The surface this binder covers on its target, an acyl-CoA thioester hydrolase from Bacillales, is assembled from strands, loops and helices. Valines, prolines and aromatic rings lie there alongside positively charged side chains. The binder is a nanobody of 120 residues.

Target sequence: MLTQASWFTHPLRVRYQETDQMGVVFHGNYVTWFEIGRTEWIRNAGYSYKEIEANGLLLPVVDLECRYILPARYDDMVIVCTRIGACTPVRVTFESQVRRVGKEEFEAGVFAGSDQLPGELLVEGGTKHVWVNASWQPARLNKVMPELFNLLLTK

Starting nanobody: DVQLVESGGGLVQPGGSLRLSCAASGDTFGDYTFGWYRQAPGKQRELVATIYTDDDTYYADSVKGRFTISRDNAKNTVYLQMNSLRPEDTAVYYCNAEYFAGGRLIDEYWGQGTLVTVSS

Every structure here is computed, and every verdict on binding comes from a prediction about the interface, not a measurement. Residues are numbered sequentially along each chain, without an antibody numbering scheme. Each mutant is built from and compared with the reference, the leading design at that point, which at first is the starting nanobody.

## Histidine at 100

The binder's Phe100, in CDR3, rests against the target's Val90, Arg91, Val130 and Pro138. What is the expected effect of histidine in place of Phe100?

It is expected to diminish binding. The mutant has no reliably modelled position on the target. The patch is largely hydrophobic, so a polar ring is probably a poor match for it.

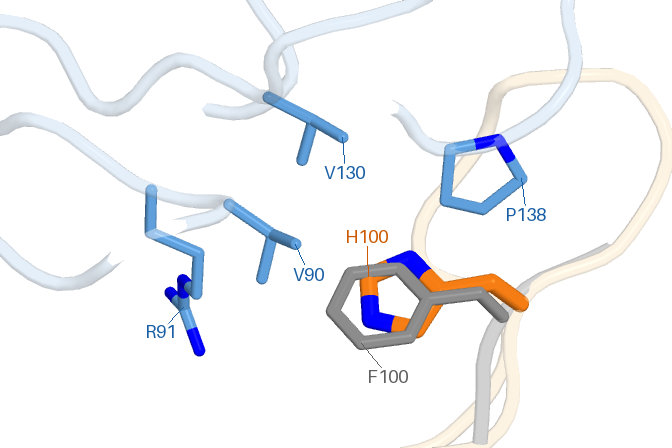
Histidine in place of Phe100 beside the target's Val90, Arg91, Val130 and Pro138, with the old side chain gray, the new one orange and target residues blue, as in all close-ups. In every panel, a dashed line is a polar contact in that particular model; the text goes by what most predictions agree on, which may be fewer bonds.

## Serine at 54

In CDR2, the binder's Asp54 forms a salt bridge with the target's Arg140. Does serine in place of Asp54 hurt binding?

Yes, predicted binding suffers badly, and the placement of the nanobody becomes uncertain. Serine has no charge to pair with arginine, which suggests that this bridge is an important anchor.

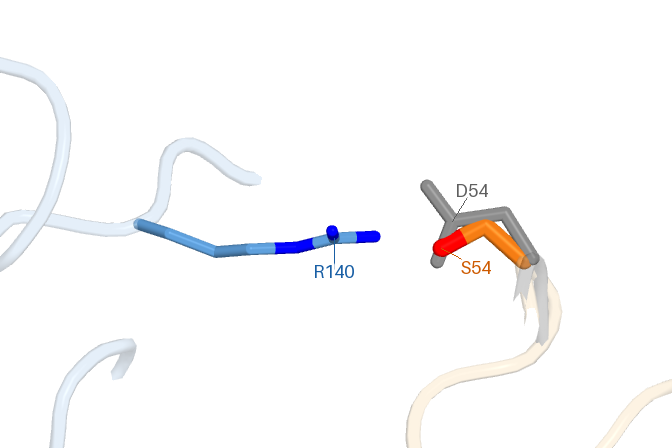
Serine in place of Asp54 near the target's Arg140, with the mutant laid onto the earlier design's pose.

## Glycine at 52, tryptophan at 58

The binder's CDR2 sets Tyr52 against the target's Arg140, and Tyr58 against its Pro89 and Phe149. How would it fare with glycine in place of Tyr52 and tryptophan in place of Tyr58?

Likely far worse than the reference, and no trustworthy complex emerges. Glycine removes a whole ring from the interface, while tryptophan demands more room than tyrosine. Either substitution could be responsible.

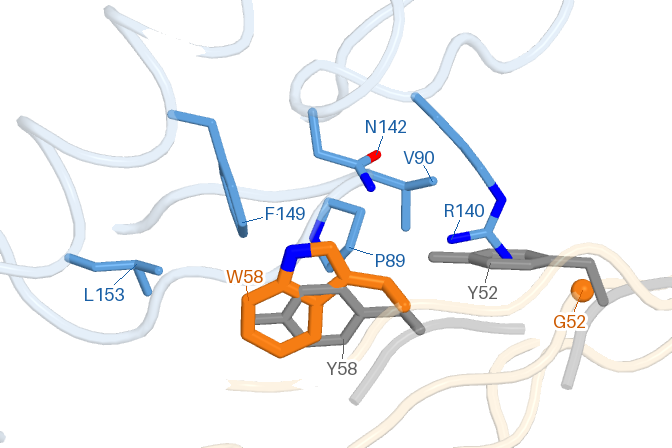
Glycine in place of Tyr52 and tryptophan in place of Tyr58, with the target's Pro89, Val90, Arg140, Asn142, Phe149 and Leu153.

## Methionine at 52, tryptophan at 108

While the binder's Tyr52 meets the target's Arg140, its Glu108 in CDR3 forms a salt bridge with the target's Arg91. How do methionine in place of Tyr52 and tryptophan in place of Glu108 alter the interaction?

The predicted interaction is greatly diminished, leaving the binding geometry in doubt. The mutant gives up a flat ring beside one arginine and a negative charge beside another. Both losses are plausible causes, and they cannot be separated here.

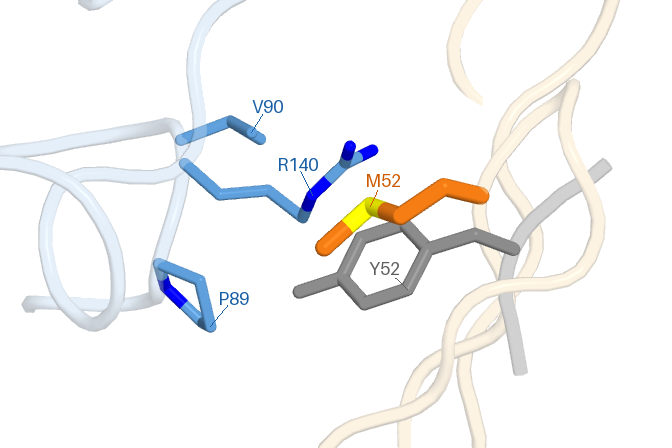
Methionine in place of Tyr52, with the target's Pro89, Val90 and Arg140.

## Glutamate at 54

The binder's Asp54 pairs with the target's Arg140. How does glutamate in place of Asp54 change binding?

It sharply erodes predicted binding, and the nanobody cannot be placed with any assurance. Charge alone is evidently not enough. Glutamate is one methylene longer, so taken with the serine result, this suggests that the site needs a carboxylate at aspartate's reach.

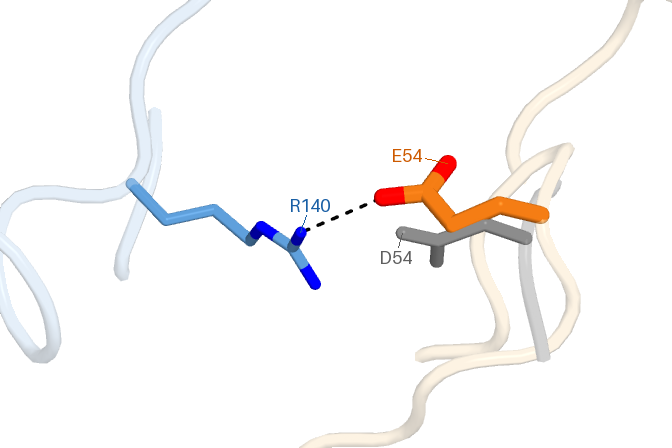
Glutamate in place of Asp54, with the target's Arg140.

## Asparagine at 102

The binder's Gly102, in CDR3, only grazes the target's Trp136. Is asparagine in place of Gly102 an improvement or a regression?

Neither; it is predicted to perform on par, and the reference stands. Asparagine makes the same faint contact. This position seems to lie at the rim, where a small polar side chain adds little and costs little.

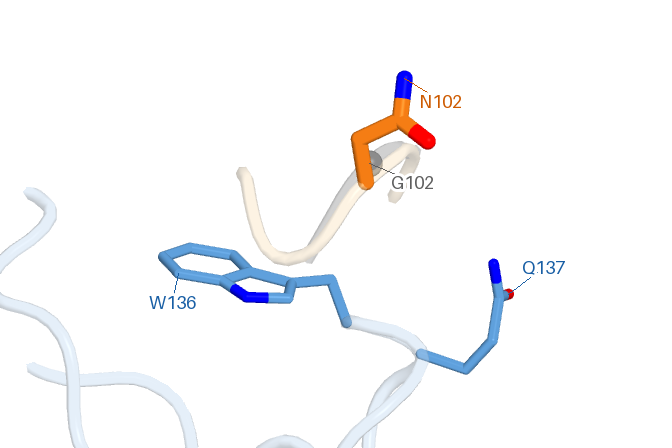
Asparagine in place of Gly102, with the target's Trp136 and Gln137.

## Phenylalanine at 52

The ring of the binder's Tyr52 lies against the target's Arg140. What should be expected from phenylalanine in place of Tyr52?

It is expected to enhance binding, and this mutant becomes the reference. Phe52 keeps the contact with Arg140 and also meets the target's Pro89. Without the hydroxyl, the ring may settle more easily against the nonpolar proline while still offering its face to the arginine.

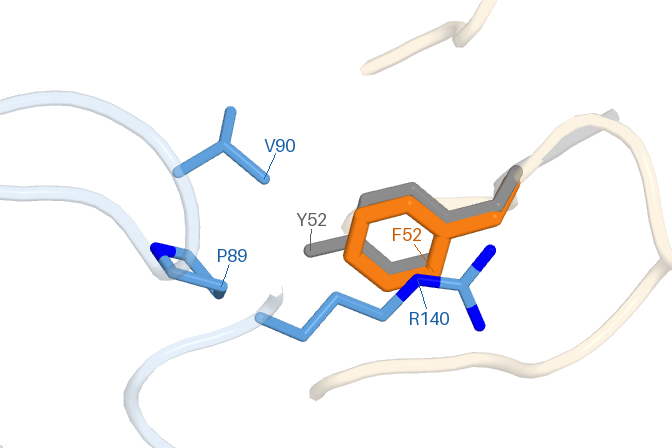
Phenylalanine in place of Tyr52, with the target's Pro89, Val90 and Arg140.

## Glycine at 55

The binder's Asp55 lies in CDR2 but has no lasting contact with the target. Is there any harm in putting glycine in place of Asp55?

No, it is essentially neutral in the prediction, and it is not carried forward. Glycine stays clear of the target too. Unlike its neighbour Asp54, this aspartate has no partner across the interface, which probably makes its charge dispensable.

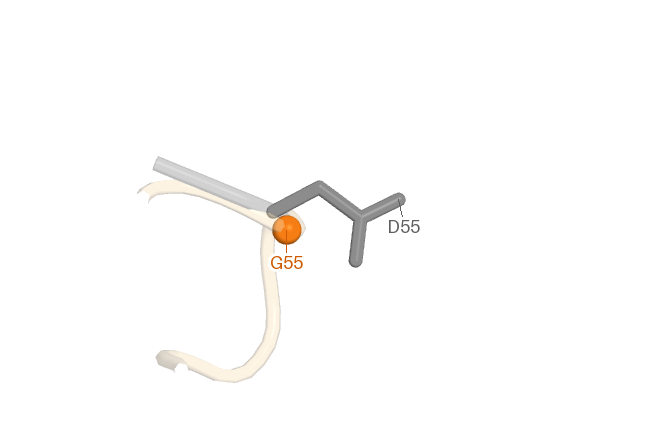
Glycine in place of Asp55, with no target residue close enough to be drawn.

## Leucine at 52

The binder's Phe52 now touches the target's Pro89 and Arg140. How would a binder with leucine in place of Phe52 compare?

It would likely bind far worse than the reference, and the model offers no dependable arrangement of the two proteins. Leucine is hydrophobic but has no flat aromatic face to lay against arginine. The position appears to need a ring, a reading consistent with the earlier mutants carrying glycine and methionine.

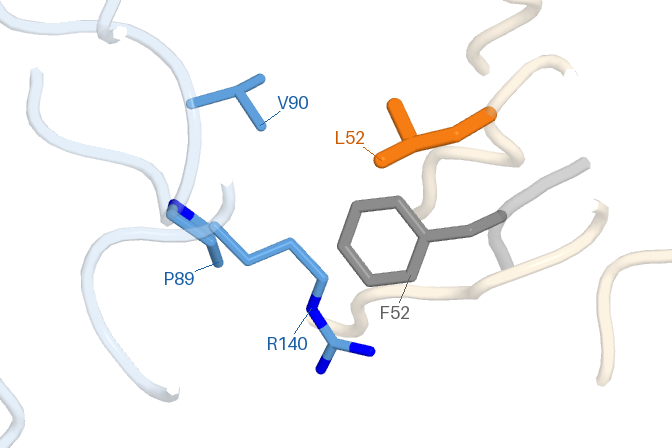
Leucine in place of Phe52, with the target's Pro89, Val90 and Arg140.

## Asparagine at 56, tyrosine at 100

The binder's Asp56, in CDR2, makes salt bridges to the target's Arg140 and Lys143, and its Phe100 covers the target's Val90, Arg91, Val130 and Pro138. What happens with asparagine in place of Asp56 and tyrosine in place of Phe100?

The computed interaction is much weaker, and how the mutant would sit is unclear. Asparagine removes the charge facing the basic pair, and tyrosine brings a hydroxyl to a mostly nonpolar patch. The blame cannot be assigned to either alone.

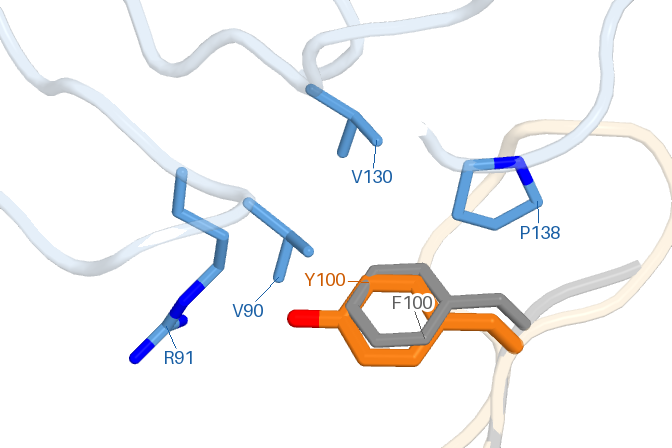
Tyrosine in place of Phe100, with the target's Val90, Arg91, Val130 and Pro138.

## Isoleucine at 100

Again the binder's Phe100 starts out against the target's Val90, Arg91, Val130 and Pro138. What does isoleucine in place of Phe100 do to binding?

It boosts predicted binding, and the mutant takes over as the reference. Ile100 touches the same target residues, although a backbone hydrogen bond between the binder's Gly103 and the target's Trp136 disappears. A compact, branched hydrocarbon may fit among the valines and proline well enough to outweigh that loss.

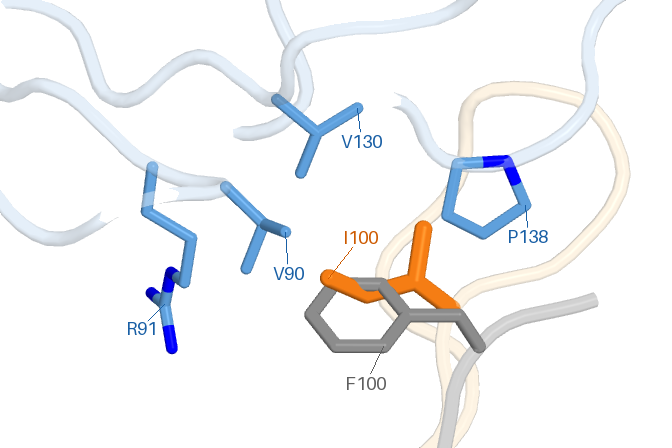
Isoleucine in place of Phe100, with the target's Val90, Arg91, Val130 and Pro138.

## Valine at 100, methionine at 105

The binder's Ile100 contacts the target's Val90, Arg91, Val130 and Pro138, and Leu105, also in CDR3, leans on that same Arg91. Do valine in place of Ile100 and methionine in place of Leu105 amount to an improvement or a regression?

A predicted regression. Met105 still meets Arg91, but Val100 reaches only Val130 and Pro138. Valine may be too short to span the patch, though the methionine could also contribute.

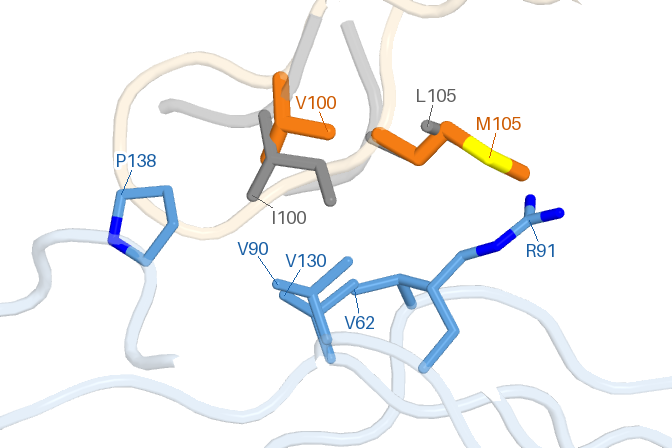
Valine in place of Ile100 and methionine in place of Leu105, with the target's Val62, Val90, Arg91, Val130 and Pro138.

## Asparagine at 32

The binder's Tyr32, in CDR1, makes no regular contact with the target. What effect is expected from asparagine in place of Tyr32?

It is expected to weaken binding. Asn32 also stays away from the target, and the binder's Glu98 gains close contact with the target's Arg91, so the contacts do not explain the decline. The tyrosine may help support the binder's own loops.

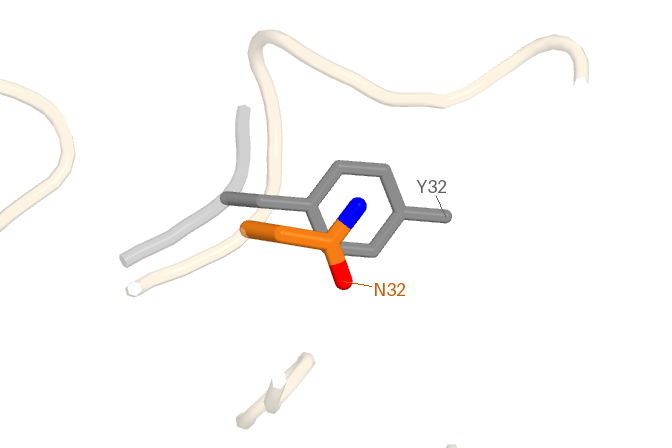
Asparagine in place of Tyr32, with no target residue near enough to be drawn.

## Asparagine at 33, aspartate at 108

The binder's Thr33, in CDR1, does not consistently reach the target, while its Glu108 pairs with the target's Arg91. Do asparagine in place of Thr33 and aspartate in place of Glu108 hurt binding?

No, together they are predicted to help, and both pass into the new reference. Asn33 brushes the target's Val90, Asp108 keeps the salt bridge, and the binder's Glu98 nestles against Arg91. The shorter acid may hold the arginine more favorably, but neither substitution is tested alone. The Glu98 contact is no sufficient explanation, since it also appears in the poorer Asn32 mutant.

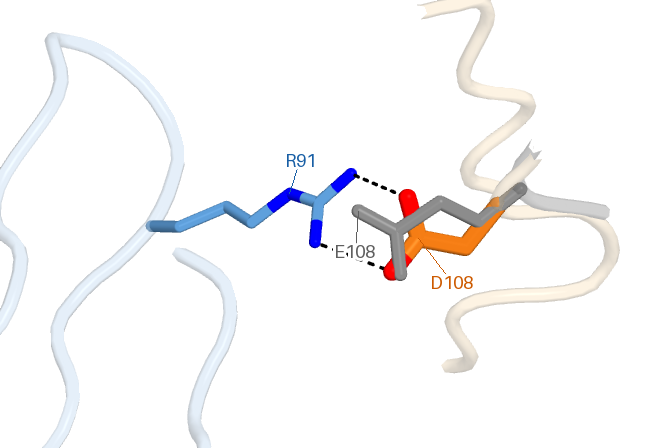
Aspartate in place of Glu108, with the target's Arg91.

## Methionine at 105

In this reference, the binder's Leu105 rests on the target's Val62 and Arg91. How would the binder fare with methionine in place of Leu105 as its only substitution?

Likely worse than the reference. Met105 loses Arg91 and only skims Val62. The binder's Arg104 gains contact with the target's Trp136, and its Ile106 with Val62 and Arg91, but this apparently does not compensate. Branched leucine probably fills the spot better than flexible methionine, which may also have cost the earlier Val100 mutant.

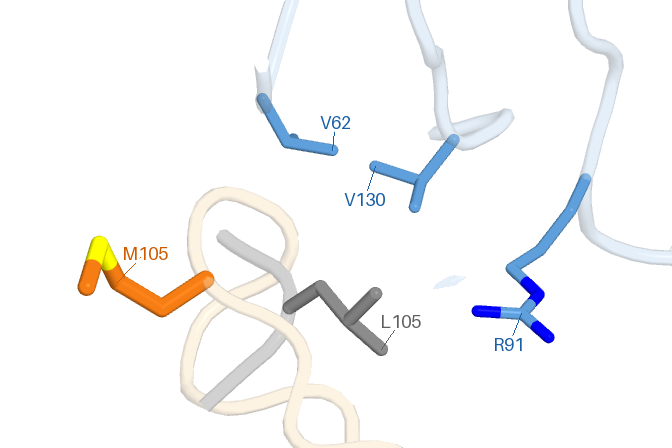
Methionine in place of Leu105, with the target's Val62, Arg91 and Val130.

## Aspartate at 104

The binder's Arg104, in CDR3, lightly touches the target's Val62, Val130 and Trp136. How does aspartate in place of Arg104 alter the interaction?

It leaves the predicted interaction about as strong, and the reference is kept. Asp104 still grazes the valines but no longer Trp136. A charge reversal probably matters little here because the contacts are faint and the partners uncharged.

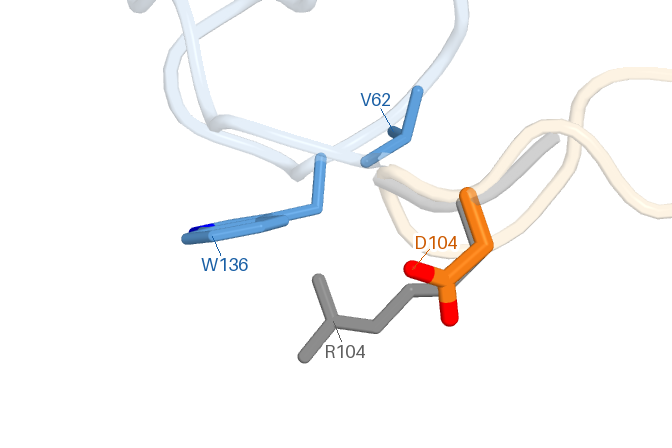
Aspartate in place of Arg104, with the target's Val62 and Trp136.

## What the target asks of a binder

The best design carries asparagine in place of Thr33, phenylalanine in place of Tyr52, isoleucine in place of Phe100 and aspartate in place of Glu108. It is predicted to bind far better than the starting nanobody, and its interface is modelled with confidence.

Its sequence: DVQLVESGGGLVQPGGSLRLSCAASGDTFGDYNFGWYRQAPGKQRELVATIFTDDDTYYADSVKGRFTISRDNAKNTVYLQMNSLRPEDTAVYYCNAEYIAGGRLIDDYWGQGTLVTVSS

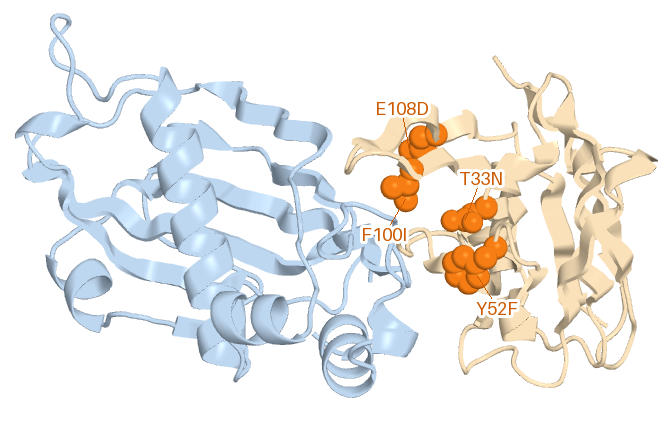
The whole final complex, with the target pale blue, the binder pale orange and the side chains that differ from the start as orange spheres.

The predictions favor acids facing the target's basic residues. The binder's Asp54 pairs with Arg140, and neither serine nor glutamate can stand in for it. Its Asp56 bridges Arg140 and Lys143, while its Glu98 and Asp108 engage Arg91. The evidence at binder positions 56 and 108 comes only from paired substitutions, and Asp108 shares its credit with Asn33.

Around these charges, the predictions favor nonpolar side chains of particular shapes. The binder does best with phenylalanine at 52 against the target's Pro89 and Arg140, isoleucine at 100 against Val90, Val130 and Pro138, and leucine at 105 against Val62 and Arg91. Its Tyr58, on the target's Pro89 and Phe149, and its framework Leu47, on the target's Thr88, complete the interface, though neither is tested alone.

Binder positions 55, 102 and 104 tolerate the substitutions tried without gaining from them. The predictions argue against removing the acids that form salt bridges, lengthening Asp54, giving up the ring at 52, or placing a polar ring at 100 or methionine at 105. They also favor keeping the binder's Tyr32, even though it lies away from the target.